Client: The target is a lipocalin-like domain-containing protein from Bacteroidota, possibly just one domain of it: MQTSSESVQAVSNLVVSGSWSITSYVDSGTDETSDYAGYSFSFNSDGSLDAVNGSTMITGTWSVTSDDSSDDDDYDSTDDIDFNIFFAAPPNFEELSDDWDIVSRSSTRIELIDISGGNGGTDTLTFEKN

The starting nanobody, numbered sequentially, is: QVQLVESGGGLVQAGGSLRLSCAASGSISSILAMGWYRQAPGKERELVAAIYSIGGSTYYADSVKGRFTISRDNAKNTVYLQMNSLKPEDTAVYYCAAWDPVTLTKYWGQGTQVTVSS

The two are predicted to dock like this:
Amino acid sequence: MQTSSESVQAVSNLVVSGSWSITSYVDSGTDETSDYAGYSFSFNSDGSLDAVNGSTMITGTWSVTSDDSSDDDDYDSTDDIDFNIFFAAPPNFEELSDDWDIVSRSSTRIELIDISGGNGGTDTLTFEKN
Amino acid sequence: QVQLVESGGGLVQAGGSLRLSCAASGSISSILAMGWYRQAPGKERELVAAIYSIGGSTYYADSVKGRFTISRDNAKNTVYLQMNSLKPEDTAVYYCAAWDPVTLTKYWGQGTQVTVSS
């Protein structure tokens, strides 16, 4: 039986390996993927997140955290996990900041979603390993 | 709740230096970054510099690179902005900010005036 703690570690181990590209970013129905073209993302084990494009480097943070599952006991490990991304600047990287839900993951691909509720939009964000 | 207390603003001649301080207190365990914004009269508030809790990485606006240095004393939960080679264009109210992405909240200090005379 896999606990939320083990799933957090599995996701963390996945993303720290190698570098990643954004292959899809949809902001409330608008495809903004091209804003991140040429950036390579490194999820470092110290919690820093580096986006590099040539000589340009933008730094933020990441973490993988679990919901408290004591009240919500089930076997659905990916639904219980937040994939947290934070950039303070510039504005187009600040907008990637969120506590993303994981839709799916594999050794080379992570699909994330954020549903704002009400008449707010749904955002999707996909990283693929380089 | 997070409280941010700024100090160190004032009047300085062009070419001079000032050091701003911002001490954070309260529920600070989830703060991922601290930094400084400034707002000149008639302009939008802009991020000047930030420092991340994890890794200690920094950000600087292009207009201040090479002149301003942000640093953090983790033991005191205090962030400093060393401002060198000041220009009249640096005149603004400087606000300390802290980012708490867990609560989706940005906390602000009351601001401190920096005036650079020619």

Consultant: Every structure and binding effect here is predicted from computer models of the interface, not measured.

Client: Is the I54K variant predicted to strengthen or weaken binding?

Consultant: To weaken it greatly. Ile54, in the binder's CDR2, rests against the target's Asp46 and Gly47. Lysine could in principle pair with that aspartate, but no reliable pose emerges, suggesting that a long, charged chain fits poorly here.

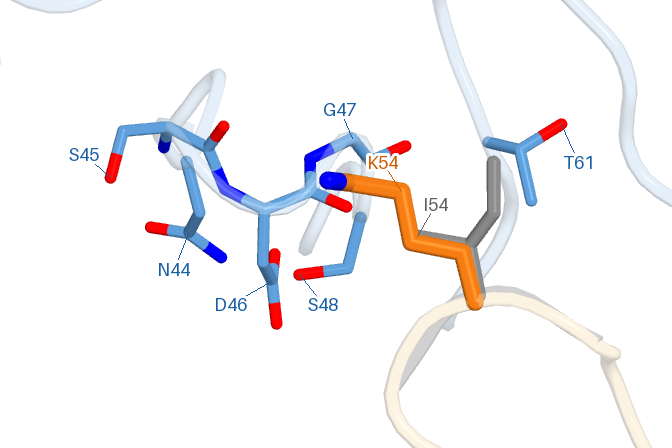
I54K overlaid on the earlier pose near target Asp46 and Gly47, with the old side chain gray, the new orange and target residues blue. In every panel, a dashed line is a polar contact in that particular model; only those that persist from model to model count as bonds in the text.

Client: Frankly, is Y52R bad news for binding?

Consultant: Yes, predicted binding suffers badly. Tyr52, in CDR2, hydrogen-bonds to the backbone of target Thr59 and Ala88 and lies against both, plus Gly60, Thr61 and Phe86. Arginine leaves the pose uncertain, probably because it cannot reproduce a flat ring with a precisely placed hydroxyl.

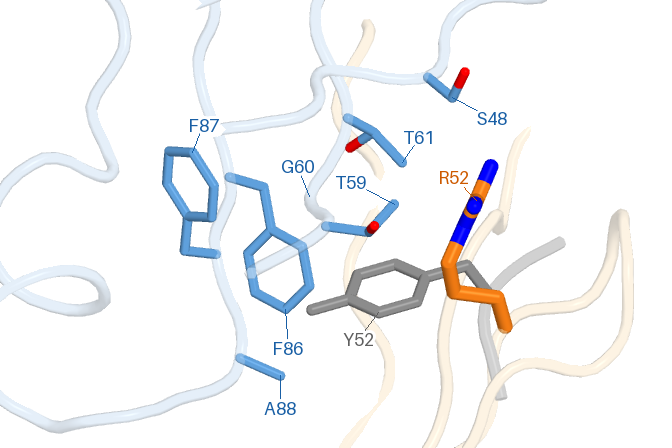
Y52R beside target Thr59, Phe86 and Ala88.

Client: Which way does L32I move binding?

Consultant: Downward, in the prediction. Leu32, in CDR1, touches the target's Phe86, and with isoleucine the complex cannot be placed reliably. Both are hydrophobic, so branching nearer the backbone may spoil the fit.

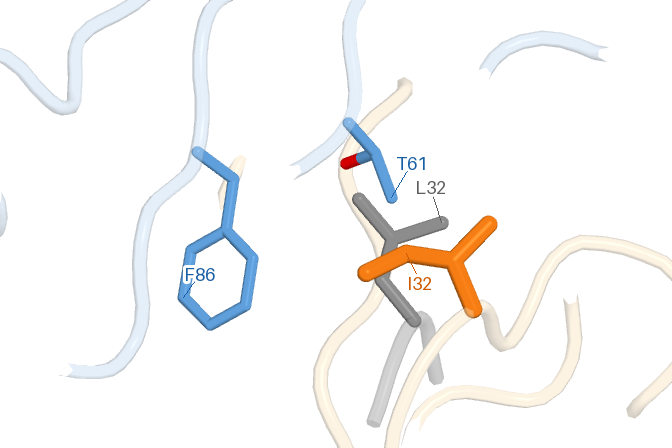
L32I near target Thr61 and Phe86.

Client: Does Y59L compromise binding relative to the starting design?

Consultant: No, it is a predicted improvement and becomes the working design. In CDR2, Tyr59 leans on target Ala89, while leucine only grazes target Thr59 and Ala88. The binder's Ile54 also loses touch with Asp46, so the contacts don't explain the gain.

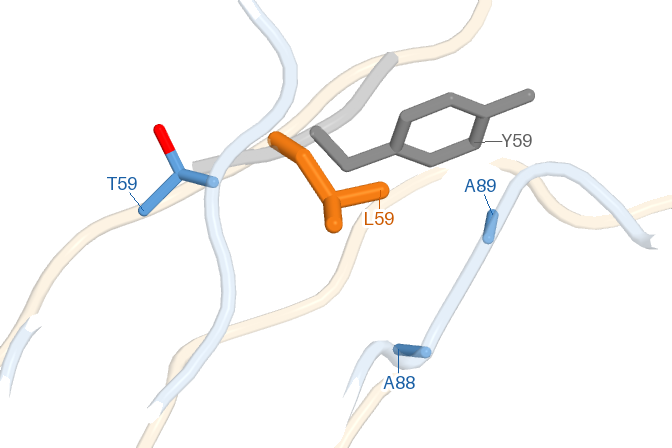
Y59L beside target Thr59, Ala88 and Ala89.

Client: Is A33I/G55Y a stronger binder than the working design?

Consultant: No, it is predicted to be much weaker. Ala33, in CDR1, sits against target Phe86, while Gly55, in CDR2, has no lasting contact. The variant has no dependable pose. Isoleucine may crowd Phe86, or tyrosine may strain the loop, but the two effects cannot be separated.

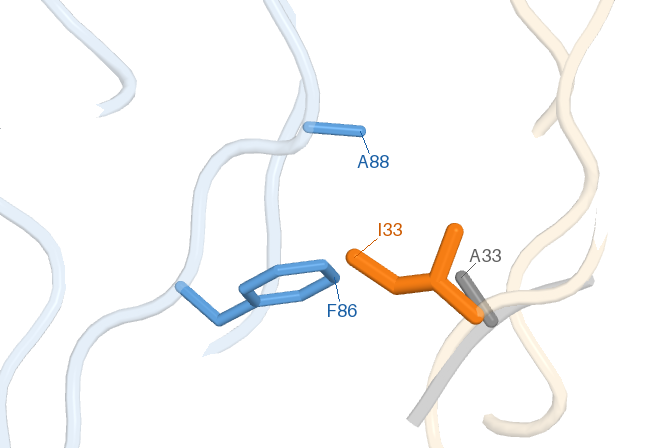
A33I overlaid on the earlier pose near target Phe86 and Ala88.

Client: Should T103K strengthen or weaken binding?

Consultant: It is predicted to weaken it sharply. Thr103, in CDR3, makes no consistent contact, and lysine leaves the pose unresolved. The contacts offer no explanation.

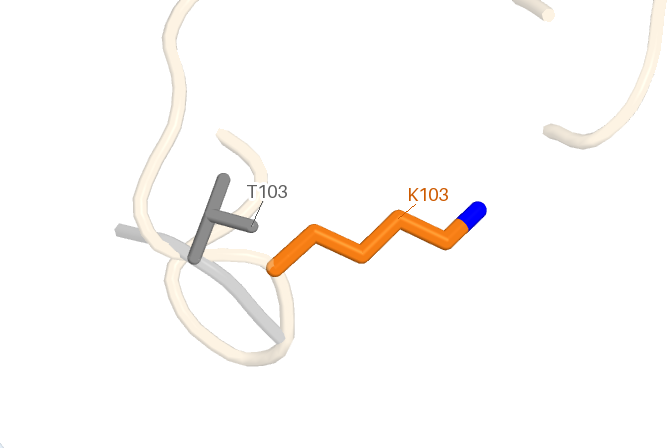
T103K overlaid on the earlier pose, with no target residue close enough to draw.

Client: Is D100P bad news?

Consultant: No, very good news: predicted binding rises greatly, and it joins Y59L in the working design. Neither residue at this CDR3 position holds a contact, but the surroundings shift. The binder's Val102 gains contacts with target Phe86 and Asp98, and Leu59 reaches Ala89, while Leu104 leaves Ser97. Proline may stiffen the loop in a useful shape, and removing a negative charge may suit this acidic target.

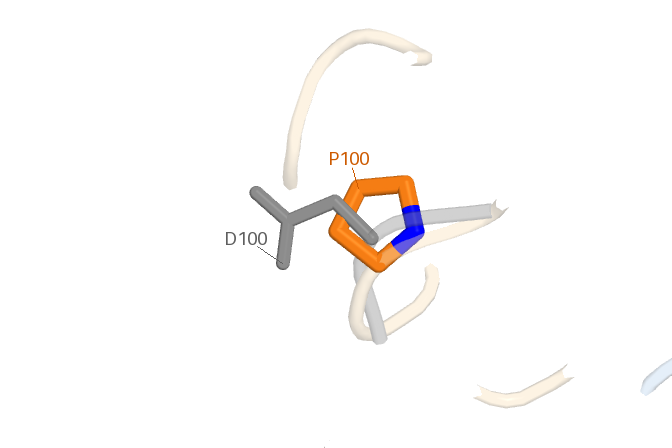
D100P, with no target residue close enough to draw.

Client: In which direction does Y52W/T103I take binding?

Consultant: Steeply downward, by prediction. It replaces Tyr52, with its backbone hydrogen bonds, and Thr103, which now brushes target Asp99. No trustworthy pose results. Tryptophan is bulkier and lacks the hydroxyl, a plausible cause, though isoleucine may contribute.

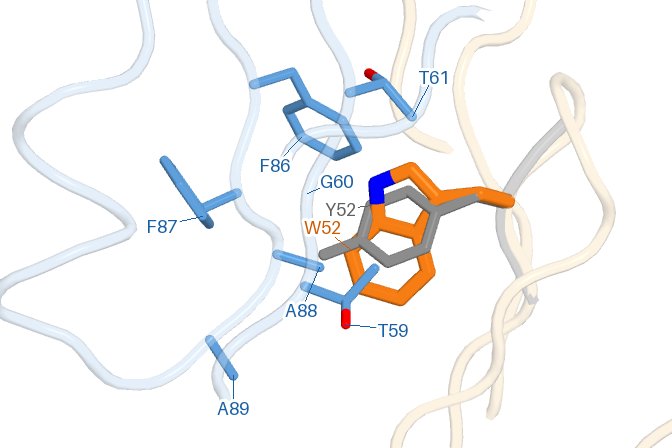
Y52W overlaid on the earlier pose near target Thr59, Phe86 and Ala88.

Client: Does Y52N/G55S compromise binding?

Consultant: Yes, severely in the models. Gly55 lightly touches target Asp46 and Tyr52 spans its usual patch, but the variant cannot be positioned with confidence. Asparagine can hydrogen-bond yet is probably too short to replace tyrosine. Serine's share is unknown.

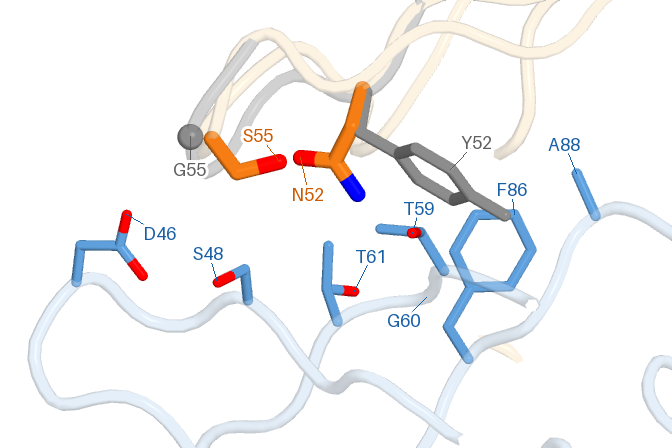
Y52N/G55S overlaid on the earlier pose near target Asp46, Thr59 and Phe86.

Client: Is W99L/K106V stronger than the working design?

Consultant: No, its predicted binding is far weaker. In CDR3, Trp99 covers target Phe86 and Ala88, and Lys106 forms a salt bridge with Glu94. The variant gives up both a broad ring and a positive charge, and has no reliable pose. Either loss could be responsible.

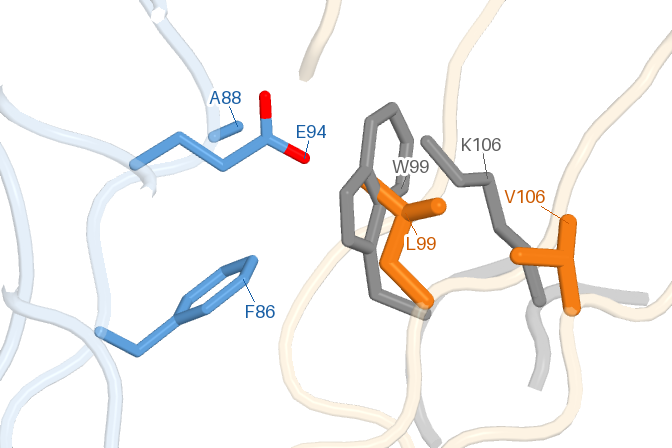
W99L/K106V overlaid on the earlier pose near target Phe86, Ala88 and Glu94.

Client: Is Y52F expected to strengthen or weaken binding?

Consultant: To weaken it greatly. Phenylalanine lacks only tyrosine's hydroxyl, yet both backbone hydrogen bonds disappear, and the ring touches just target Gly60 and Phe86. The binder's Lys106 also loses its bridge to Glu94. New contacts from Ile54 to target Asp46 and Thr103 to target Asp99 don't compensate. The hydroxyl appears to hold the ring in place.

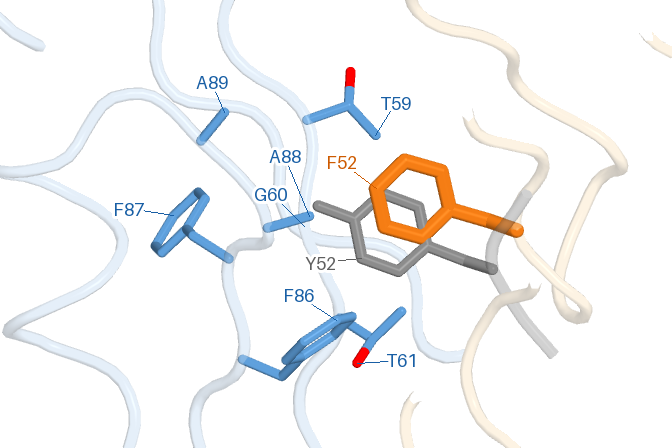
Y52F beside target Thr59, Gly60, Phe86 and Ala88.

Client: Honestly, is S53F/T103K bad news?

Consultant: No, predicted binding rises, and both substitutions enter the working design. Position 53, in CDR2, has no stable contact before or after. Where Thr103 skims target Asp99, Lys103 forms salt bridges with Asp98 and Asp114. Meanwhile the binder's Leu59 leaves Ala89, and Val102 leaves Phe86 and Asp99.

The charge pairing is an appealing explanation, but T103K alone fares badly before D100P. The proline or Phe53 may be what lets lysine reach, so neither new substitution earns sole credit.

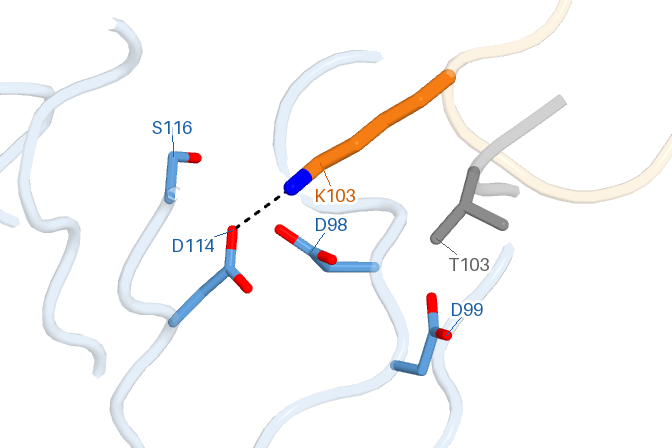
T103K beside target Asp98, Asp99 and Asp114.

Client: Which way does binding go with T105P?

Consultant: Neither way: predicted binding stays about the same, and the working design keeps Thr105. Neither side chain engages the target from this CDR3 position, and the loop seems to tolerate proline without benefiting.

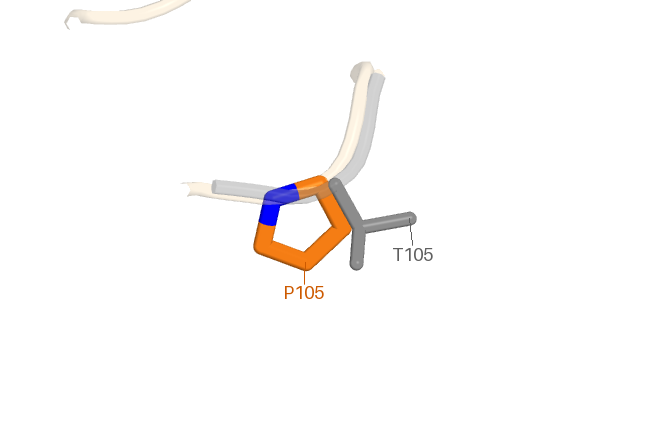
T105P, with no target residue close enough to draw.

Client: Does P101L/L104K compromise binding?

Consultant: Yes, heavily, according to the prediction. Pro101 touches target Phe86 in the starting design, but by now neither it nor Leu104 has a persistent contact. Leu101 reaches target Asn84 and the binder's Lys103 adds packing against Asp98, while Lys104 finds no partner. Those gains don't explain the drop, so altered CDR3 shape may be responsible.

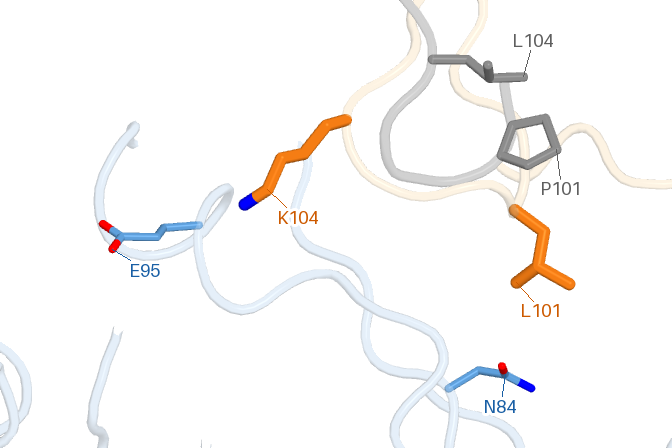
P101L/L104K near target Asn84 and Glu95.

Client: Is Y52H/I54V a stronger binder?

Consultant: No, it is modelled as far weaker, and in a different pose. His52 lacks tyrosine's backbone hydrogen bonds and meets target Asn84 and Phe86. Val54 touches Thr65, where isoleucine lies against Gly47 and Thr61. Losing the tyrosine anchor could explain the move, but valine's effect is not isolated.

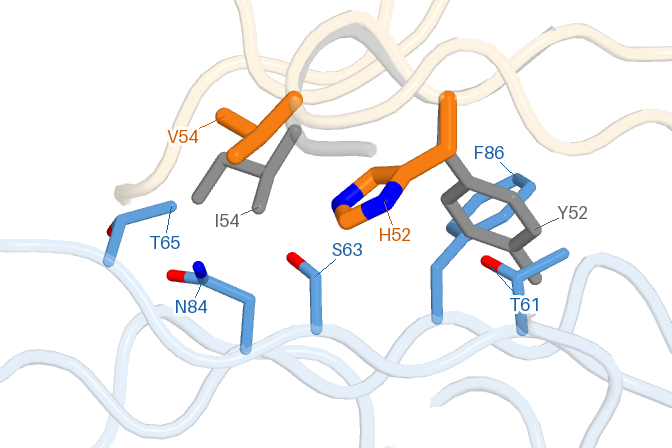
Y52H/I54V near target Thr61, Thr65, Asn84 and Phe86, with the old binder overlaid on the new pose.

Client: Would P101L alone strengthen or weaken binding?

Consultant: It is predicted to weaken it greatly, so a large drop doesn't require L104K. Neither proline nor leucine keeps a target contact here, which suggests that Pro101 matters by constraining the CDR3 backbone.

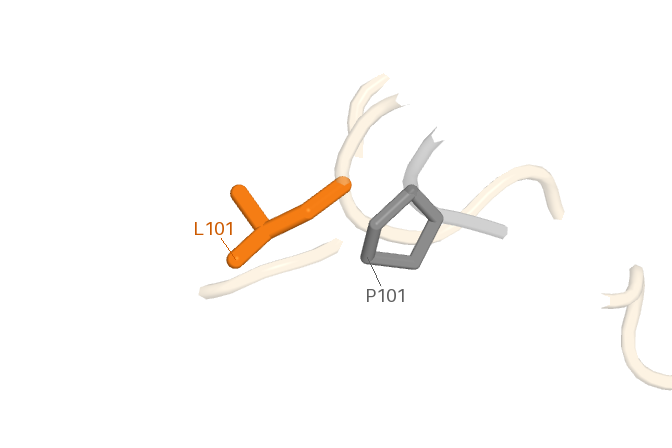
P101L, with no target residue close enough to draw.

Client: Is L32I/Y52F bad news?

Consultant: Yes, predicted binding falls a long way. Leu32 and Tyr52 both contact target Phe86, and the variant, which also lacks tyrosine's hydrogen-bonding hydroxyl, has no credible pose. Each substitution is unfavorable alone in an earlier design, and pairing them rescues neither.

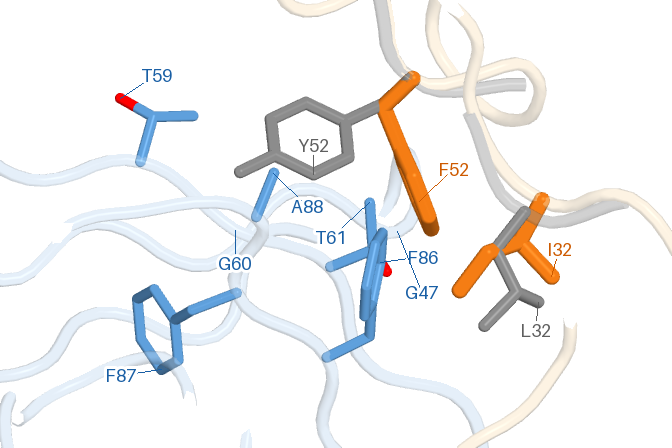
L32I/Y52F overlaid on the earlier pose near target Thr59, Phe86 and Ala88.

Client: Which design comes out best overall?

Consultant: The one carrying S53F/Y59L/D100P/T103K, with a confidently modelled interface and far better predicted binding than the start: QVQLVESGGGLVQAGGSLRLSCAASGSISSILAMGWYRQAPGKERELVAAIYFIGGSTLYADSVKGRFTISRDNAKNTVYLQMNSLKPEDTAVYYCAAWPPVKLTKYWGQGTQVTVSS

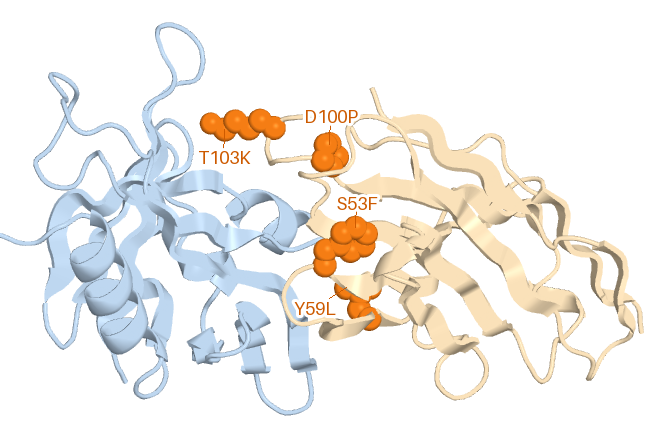
The whole final complex, with the target pale blue, the binder pale orange and side chains that differ from the start as orange spheres.

Client: So what does this target want from a binder?

Consultant: The predictions favor hydrophobic cover for target Phe86, supplied by the binder's Leu32, Ala33, Tyr52 and Trp99. Tyr52 has the clearest requirement: a ring whose hydroxyl allows hydrogen bonds to the backbone of target Thr59 and Ala88. Beside it, nonpolar Ile54 rests on target Gly47 and Thr61.

In CDR3, they favor prolines at 100 and 101, probably for loop shape, with Val102 against target Ser97 and Asp98. Positive charges meet the target's acids: Lys106 pairs with Glu94, and Lys103 with Asp98 and Asp114, though Lys103 is favored only in a design that also has Pro100 and Phe53. Leucine is preferred over tyrosine at binder position 59, for unclear reasons.

They disfavor replacing Tyr52, even with phenylalanine, as well as isoleucine at 32, lysine at 54 and leucine at 101. The paired substitutions also caution against enlarging Ala33 and Gly55 together, or giving up both Trp99 and Lys106.